Redesigning a nanobody against a bacterial HicB antitoxin

The surface this nanobody covers on a bacterial HicB family antitoxin combines a few beta strands, a neighbouring helix and acidic loops, so hydrophobic side chains lie among negative charges. Every structure and outcome described here is a computational prediction, untested by experiment.

Target sequence: MKDVMFYKDFIGSIHYSTEDEIFFGKIEGIDDLVSFEGSSVEELKASFHEAVEDYLELCKLNQKEPQKAYKGNFNIRISPELHKQAVREATVKGISLNQFVESAIKEKVSASKNN

Starting nanobody: QLQLVESGGGLVQPGGSLRLSCEASGFTFRRPPMGWYRQAPGKQRELVAFIFREELIKYADSVKGRFTISRDNAKNTVYLQMNSLRPEDTAIYYCATVLKRYGIAFGPNLYWGKGTPVTVSS

Predicted complex (target, then binder):
């Protein structure tokens, strides 16, 4: 999914409707349905930001916890050889496979932030 | 002047079916998000089904598999096919749409029709 926007820990998708000549999207990764649209990318982004702000406020008013796209659980598919290597390395280090994977992700994310 | 006109409500026996329709007029943008909410006596209004662009649809858990929302984009009309009706589906059903360039399926920024009553009783 390459065409996304980020705002306050929410991910908004970006699509274009040629039939309606409008940009549109929704908040991804949550069960609550929040959609937005705009006649330009600038308007779409503004609508996304407004939608997020209103979603957060409505959740607060309704004493509802805002849903999060980032739950810390996800499924991955990797080559059998990489899987074997990861298990072996975790075993040598005396940590779980989850701990090994989390540390690898942390290192990769930290390297990206140093750009 | 935005108008929402609901129809199709009535009395039906448990297990029966009804089809609600809602015709919208006075909109300035194409294919507005539209949907259905319901309110039983003494209860708060709740989401039933809401349809957005590209047939993005949200159903309440209580109606999934029994109700189907659809729309006729040429007529700005949204439909709710209600099958396998139960007494707990008894409520006033309201057509709703949003007045902003974004929609939140449980928000107070919805514009409402007058409602059409549905009674499921033997």
């Amino acid at each position: 999914m390459k065409d996304v926007m980020f705002y306050k820990d929410f991910i908004g998708s970006i699509h274009y409707s040629t039939e309606d000549e409008i940009f549109f999207g929704k908040i991804e990764g949550i069960d609550d349905l929040v959609s937005f649209e705009g006649s330009s990318v600038e308007e779409l982004k503004a609508s996304f930001h407004e939608a997020v702000e209103d979603y957060l406020e409505l959740c607060k008013l309704n004493q509802k916890e805002p849903q999060k796209a980032y739950k810390g659980n996800f499924n991955i598919r990797i080559s059998p050889e990489l899987h074997k290597q990861a298990v072996r390395e975790a075993t040598v280090k005396g940590i779980s496979l989850n701990q090994f994977v989390e540390s690898a992700i942390k290192e990769k994310v930290s390297a990206s932030k140093n750009n | 002047q935005l108008q929402l006109v609901e129809s199709g409500g009535g009395l039906v026996q448990p297990g029966g079916s009804l089809r609600l329709s809602c015709e919208a007029s006075g909109f300035t943008f194409r294919r507005p998000p539209m949907g259905w909410y319901r309110q039983a006596p003494g209860k708060q209004r709740e989401l039933v089904a809401f349809i957005f662009r590209e047939e993005l649809i949200k159903y309440a858990d209580s109606v999934k598999g029994r109700f189907t929302i659809s729309r006729d984009n040429a007529k700005n009309t949204v439909y709710l096919q209600m099958n396998s009706l139960r007494p707990e589906d008894t409520a006033i059903y309201y057509c709703a749409t949003v007045l902003k360039r974004y929609g939140i399926a449980f928000g107070p920024n919805l514009y409402w029709g007058k409602g059409t009553p549905v009674t499921v009783s033997s």

Numbering runs sequentially along each chain and follows no antibody scheme. All changes are in the binder, whose recognition loops are CDR1, CDR2 and CDR3. Each candidate is built from the running best and compared with it.

What does R53L/I104R do to the starting design? It is predicted to weaken binding. In CDR2, Arg53 forms salt bridges with target Asp20 and Glu37, while CDR3's Ile104 nestles against target Val34, Asp54, Tyr55 and Leu58. The candidate cannot be placed reliably, so lost ion pairs and a charge in a largely hydrophobic site are only possible causes.

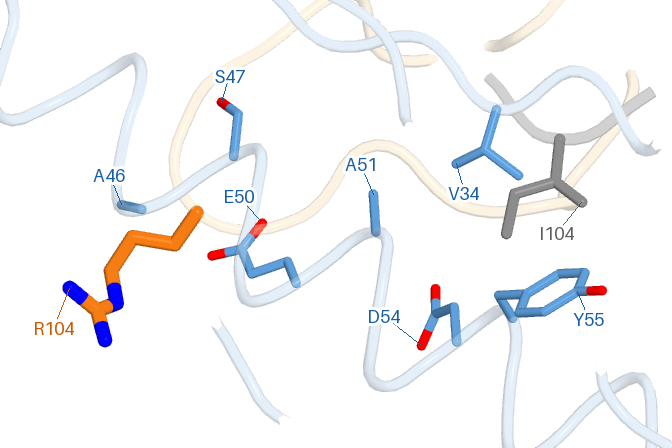
I104R, overlaid on the earlier pose, with the old side chain gray, the new one orange and target residues including Val34, Asp54 and Tyr55 blue. In every panel, a dashed line is a polar contact in that particular model; the text counts only contacts that most of the models share.

How does L56G/K58D fare in CDR2? The modelled interaction gets weaker. Binder Leu56 and Lys58 originally rest on target Lys26 and Leu33, respectively. Glycine removes a side chain and aspartate reverses a charge near an acidic loop, but the resulting arrangement is too uncertain to interpret.

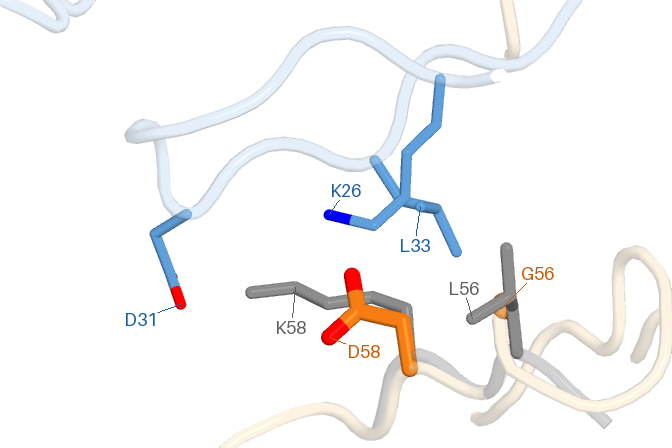
L56G/K58D, overlaid on the earlier pose, with target Lys26, Asp31 and Leu33.

What about R30Y in CDR1? This change is predicted to be harmful. Binder Arg30 pairs with target Asp20, a salt bridge that neutral tyrosine cannot make. That loss may be responsible, although no dependable pose emerges.

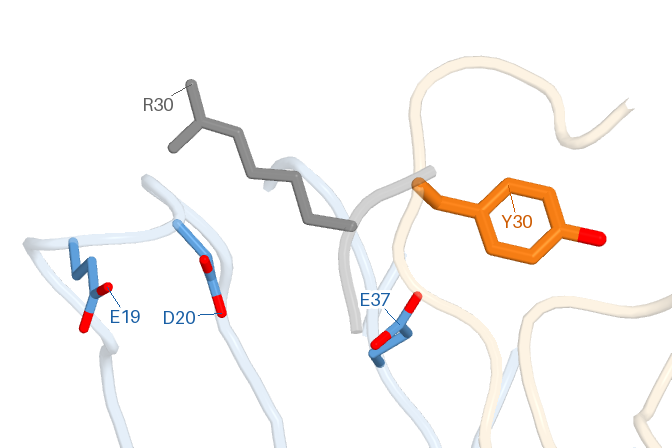
R30Y beside target Glu19, Asp20 and Glu37.

What follows from Y102N in CDR3? It is predicted to be harmless but no improvement, so the starting design stays. Binder Tyr102 lies against target Phe36, Glu50 and Ala51 and hydrogen-bonds to Asp54. Asparagine still touches Phe36 and Ala51, and bonds instead to target Glu50 and the Ser47 backbone, which may compensate for the missing ring.

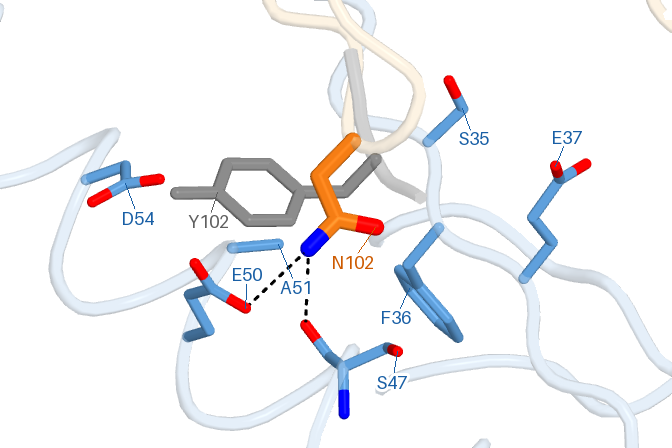
Y102N among target Phe36, Ser47, Glu50, Ala51 and Asp54.

What happens with F52R/G103W? The pair is predicted to strengthen binding greatly and becomes the running best. In CDR2, Phe52 touches target Leu33 and Ser35. Arginine instead stretches across target Phe24, Ser35, Phe36 and Glu37, hydrogen-bonding to Ser35 and forming a salt bridge with Glu37. A long chain with a positive tip seems well suited to these aromatic and acidic strands. In CDR3, Trp103 keeps glycine's backbone hydrogen bond to target Ser35. Because the changes arrive together, neither earns the credit alone.

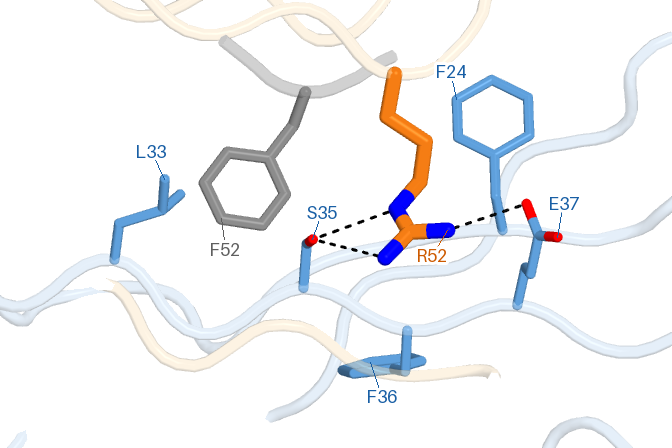
F52R with target Phe24, Leu33, Ser35, Phe36 and Glu37.

Where does R52G/E54F lead? The modelled interaction gets much weaker. At binder position 54, phenylalanine replaces a negative charge near target Glu19 and meets Ser17, Asp20, Ile22 and Phe24. Binder Gly52, however, makes no lasting contact, suggesting that the new packing cannot repay the loss of arginine's network.

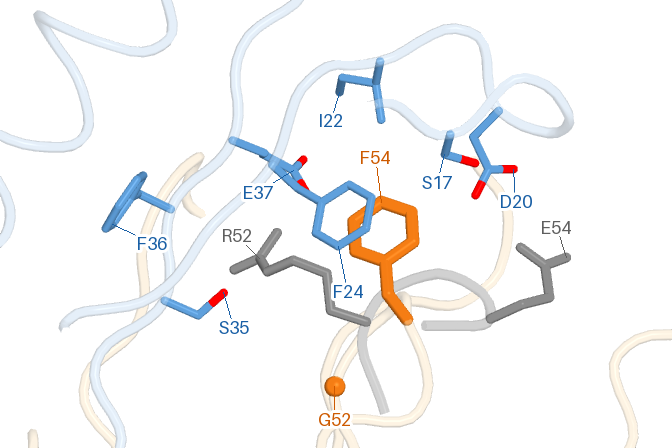
R52G/E54F with target Ser17, Asp20, Ile22, Phe24, Ser35 and Glu37.

What is the effect of F50V/I104V? It is predicted to weaken binding. CDR2's Phe50 covers target Leu33 and Ser35, whereas valine only grazes Leu33, and binder Arg52 loses packing too. Binder Val104 keeps isoleucine's partners, which points toward position 50 without isolating it.

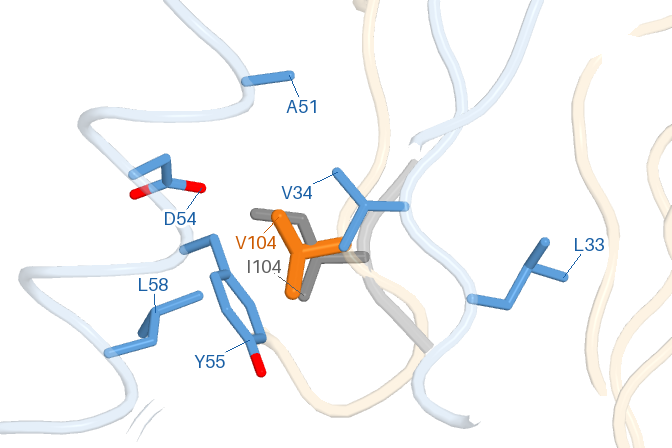
I104V among target Val34, Asp54, Tyr55 and Leu58.

How does K58H compare? It is predicted to be helpful and is carried forward. Binder Lys58 touches target Leu33 and hydrogen-bonds to the Asp31 backbone. Histidine keeps only the Leu33 contact, so the contacts do not explain the gain.

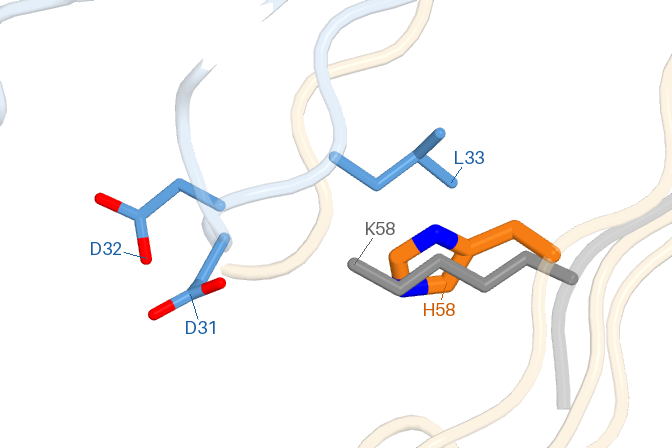
K58H beside target Asp31, Asp32 and Leu33.

What does F50L do? The modelled interaction gets much weaker. Leucine still reaches target Leu33 but not Ser35. Binder framework residue Leu47 also loses its contact with Leu33, and binder Arg52 no longer lies against target Phe24 and Glu37. The aromatic ring may therefore support its neighbours as well as covering the strand.

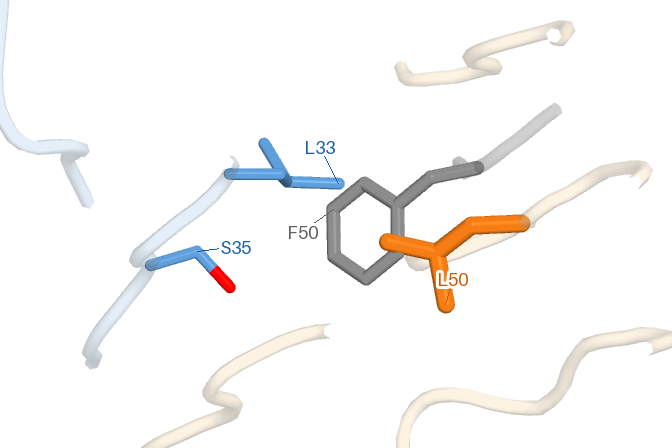
F50L with target Leu33 and Ser35.

What comes of I104L? It is predicted to be very harmful. Leucine retains target Val34, Asp54 and Tyr55 but misses Leu58, while binder Arg53 loses target Ile22. Since leucine and isoleucine are equally large, this site appears sensitive to where the side chain branches.

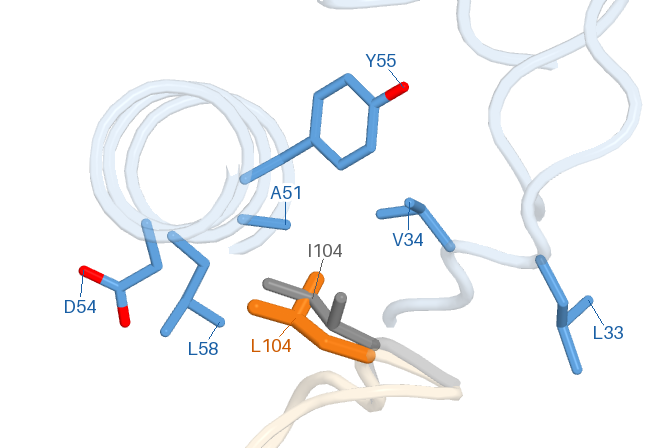
I104L among target Val34, Asp54, Tyr55 and Leu58.

And Y102F/I104L? This combination is predicted to weaken binding greatly. Binder Phe102 preserves the ring's packing but lacks the hydroxyl that bonds to target Asp54, and binder Leu104 again misses target Leu58. I104L alone has a large predicted cost, so the hydroxyl's value remains unclear.

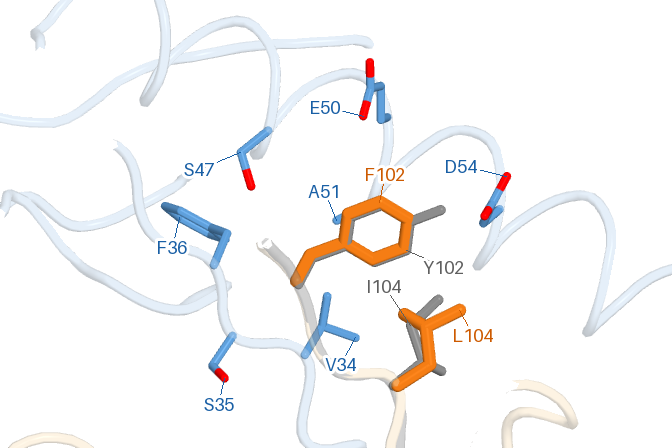
Y102F/I104L with target Val34, Phe36, Glu50, Ala51 and Asp54.

How does the running best respond to F50L/R53L? Its modelled interaction gets much weaker. Binder Leu50 again loses target Ser35. Binder Leu53 still touches target Asp20 and Phe24 but gives up Ile22 and the salt bridges to Asp20 and Glu37. Losing that charge plausibly hurts, although F50L could account for the result.

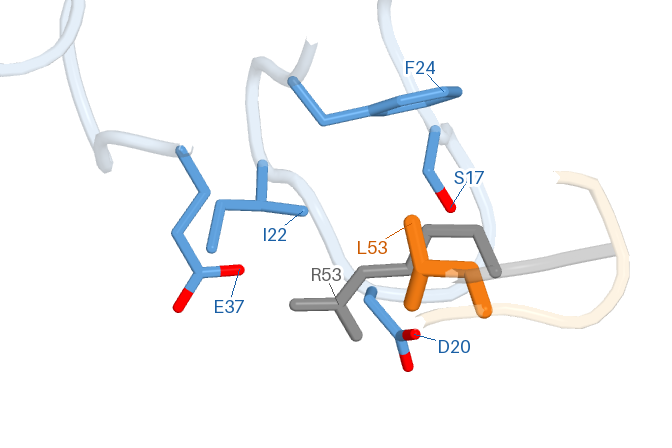
R53L with target Asp20, Ile22, Phe24 and Glu37.

What happens with R31N/Y102P? The pair is predicted to be very harmful, and no trustworthy pose remains. Asparagine cannot reproduce the salt bridges from CDR1's Arg31 to target Glu19 and Asp20. Proline removes tyrosine's ring from the target helix and may distort CDR3. Either could contribute.

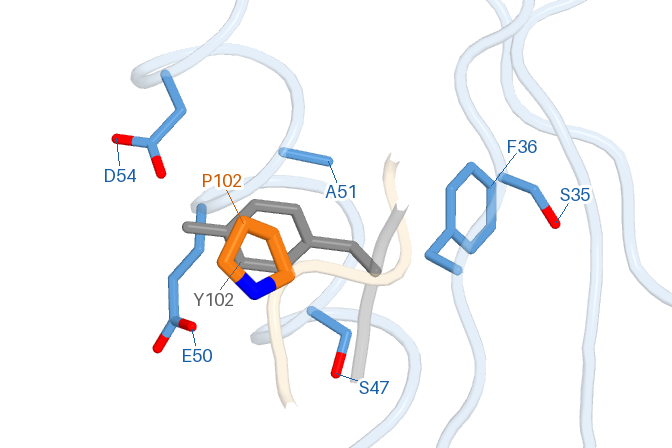
Y102P, overlaid on the earlier pose, with target Phe36, Glu50, Ala51 and Asp54.

What about R101G/G107A in CDR3? Predicted binding is about unchanged, and the running best stays. Binder Gly101 loses arginine's salt bridge to target Glu43 but keeps the backbone hydrogen bond to Glu37, suggesting that the side chain is dispensable here. Binder Ala107, like glycine before it, only brushes target Leu58.

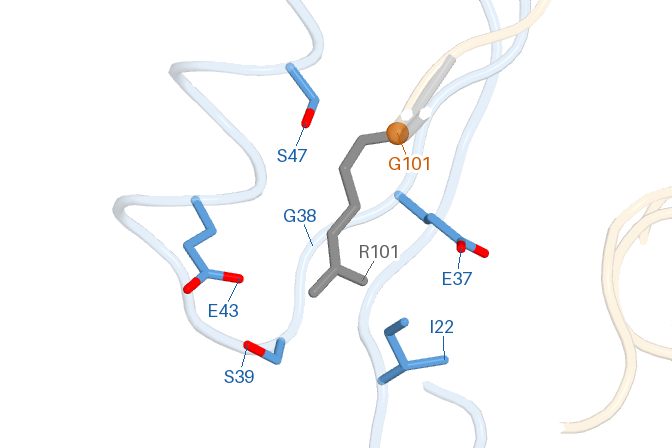
R101G near target Glu37, Gly38, Ser39 and Glu43.

How does R53E/I104Y fare? It is predicted to weaken binding greatly. Binder Glu53 trades arginine's salt bridges for a hydrogen bond to target Ser17 and likely repulsion from Asp20. Binder Tyr104 keeps isoleucine's partners and adds hydrogen bonds to the backbones of target Ala51 and Tyr55, yet binder Arg52 loses its hold on target Ser35. Charge reversal, extra bulk or both may unsettle the interface.

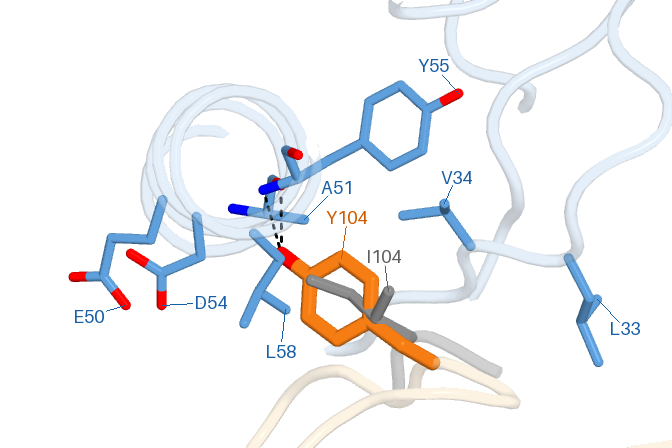
I104Y among target Val34, Ala51, Asp54, Tyr55 and Leu58.

What does F50V/W103G do? The modelled interaction gets much weaker. Binder Val50 has no persistent target contact, and binder Leu47 and Arg52 lose packing, much as with F50L. Binder Gly103 retains the backbone bond to target Ser35, and tryptophan's own contribution remains unresolved.

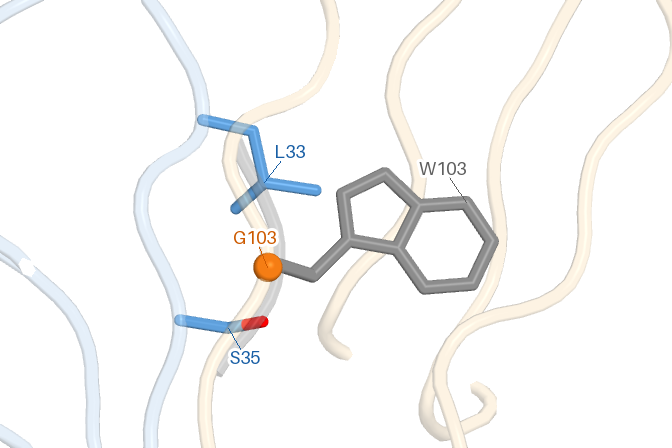
W103G beside target Leu33 and Ser35.

The best design overall carries F52R/K58H/G103W. It is predicted to bind much more strongly than the start, with a confidently modelled interface.

Final nanobody: QLQLVESGGGLVQPGGSLRLSCEASGFTFRRPPMGWYRQAPGKQRELVAFIRREELIHYADSVKGRFTISRDNAKNTVYLQMNSLRPEDTAIYYCATVLKRYWIAFGPNLYWGKGTPVTVSS

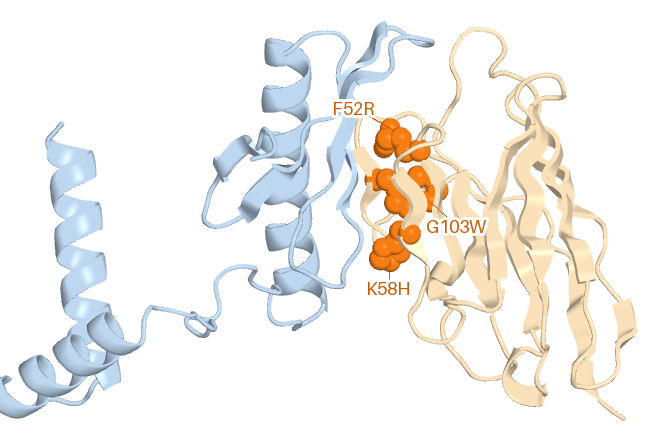
The final complex, with the target pale blue, the binder pale orange and the side chains changed by F52R/K58H/G103W as orange spheres.

For this target, the predictions favor a CDR3 whose backbone at positions 101, 103 and 105 pairs with target Glu37, Ser35 and Leu33, while binder Ile104 and Phe106 cover target Tyr55 and Leu58. Binder position 102 accepts tyrosine or, in the starting design, asparagine. Over target Leu33, they favor aromatic Phe50 and histidine at 58 in the binder.

They also favor arginines facing the target's acids: binder positions 30, 31 and 53 near Asp20, and position 52, introduced together with Trp103, reaching Glu37. They argue against removing these charges, placing acids at binder positions 53 or 58, or putting proline at 102, though most of that evidence comes from paired changes. The clearest predicted penalties attach to seemingly conservative swaps, since leucine stands in poorly for either Phe50 or Ile104.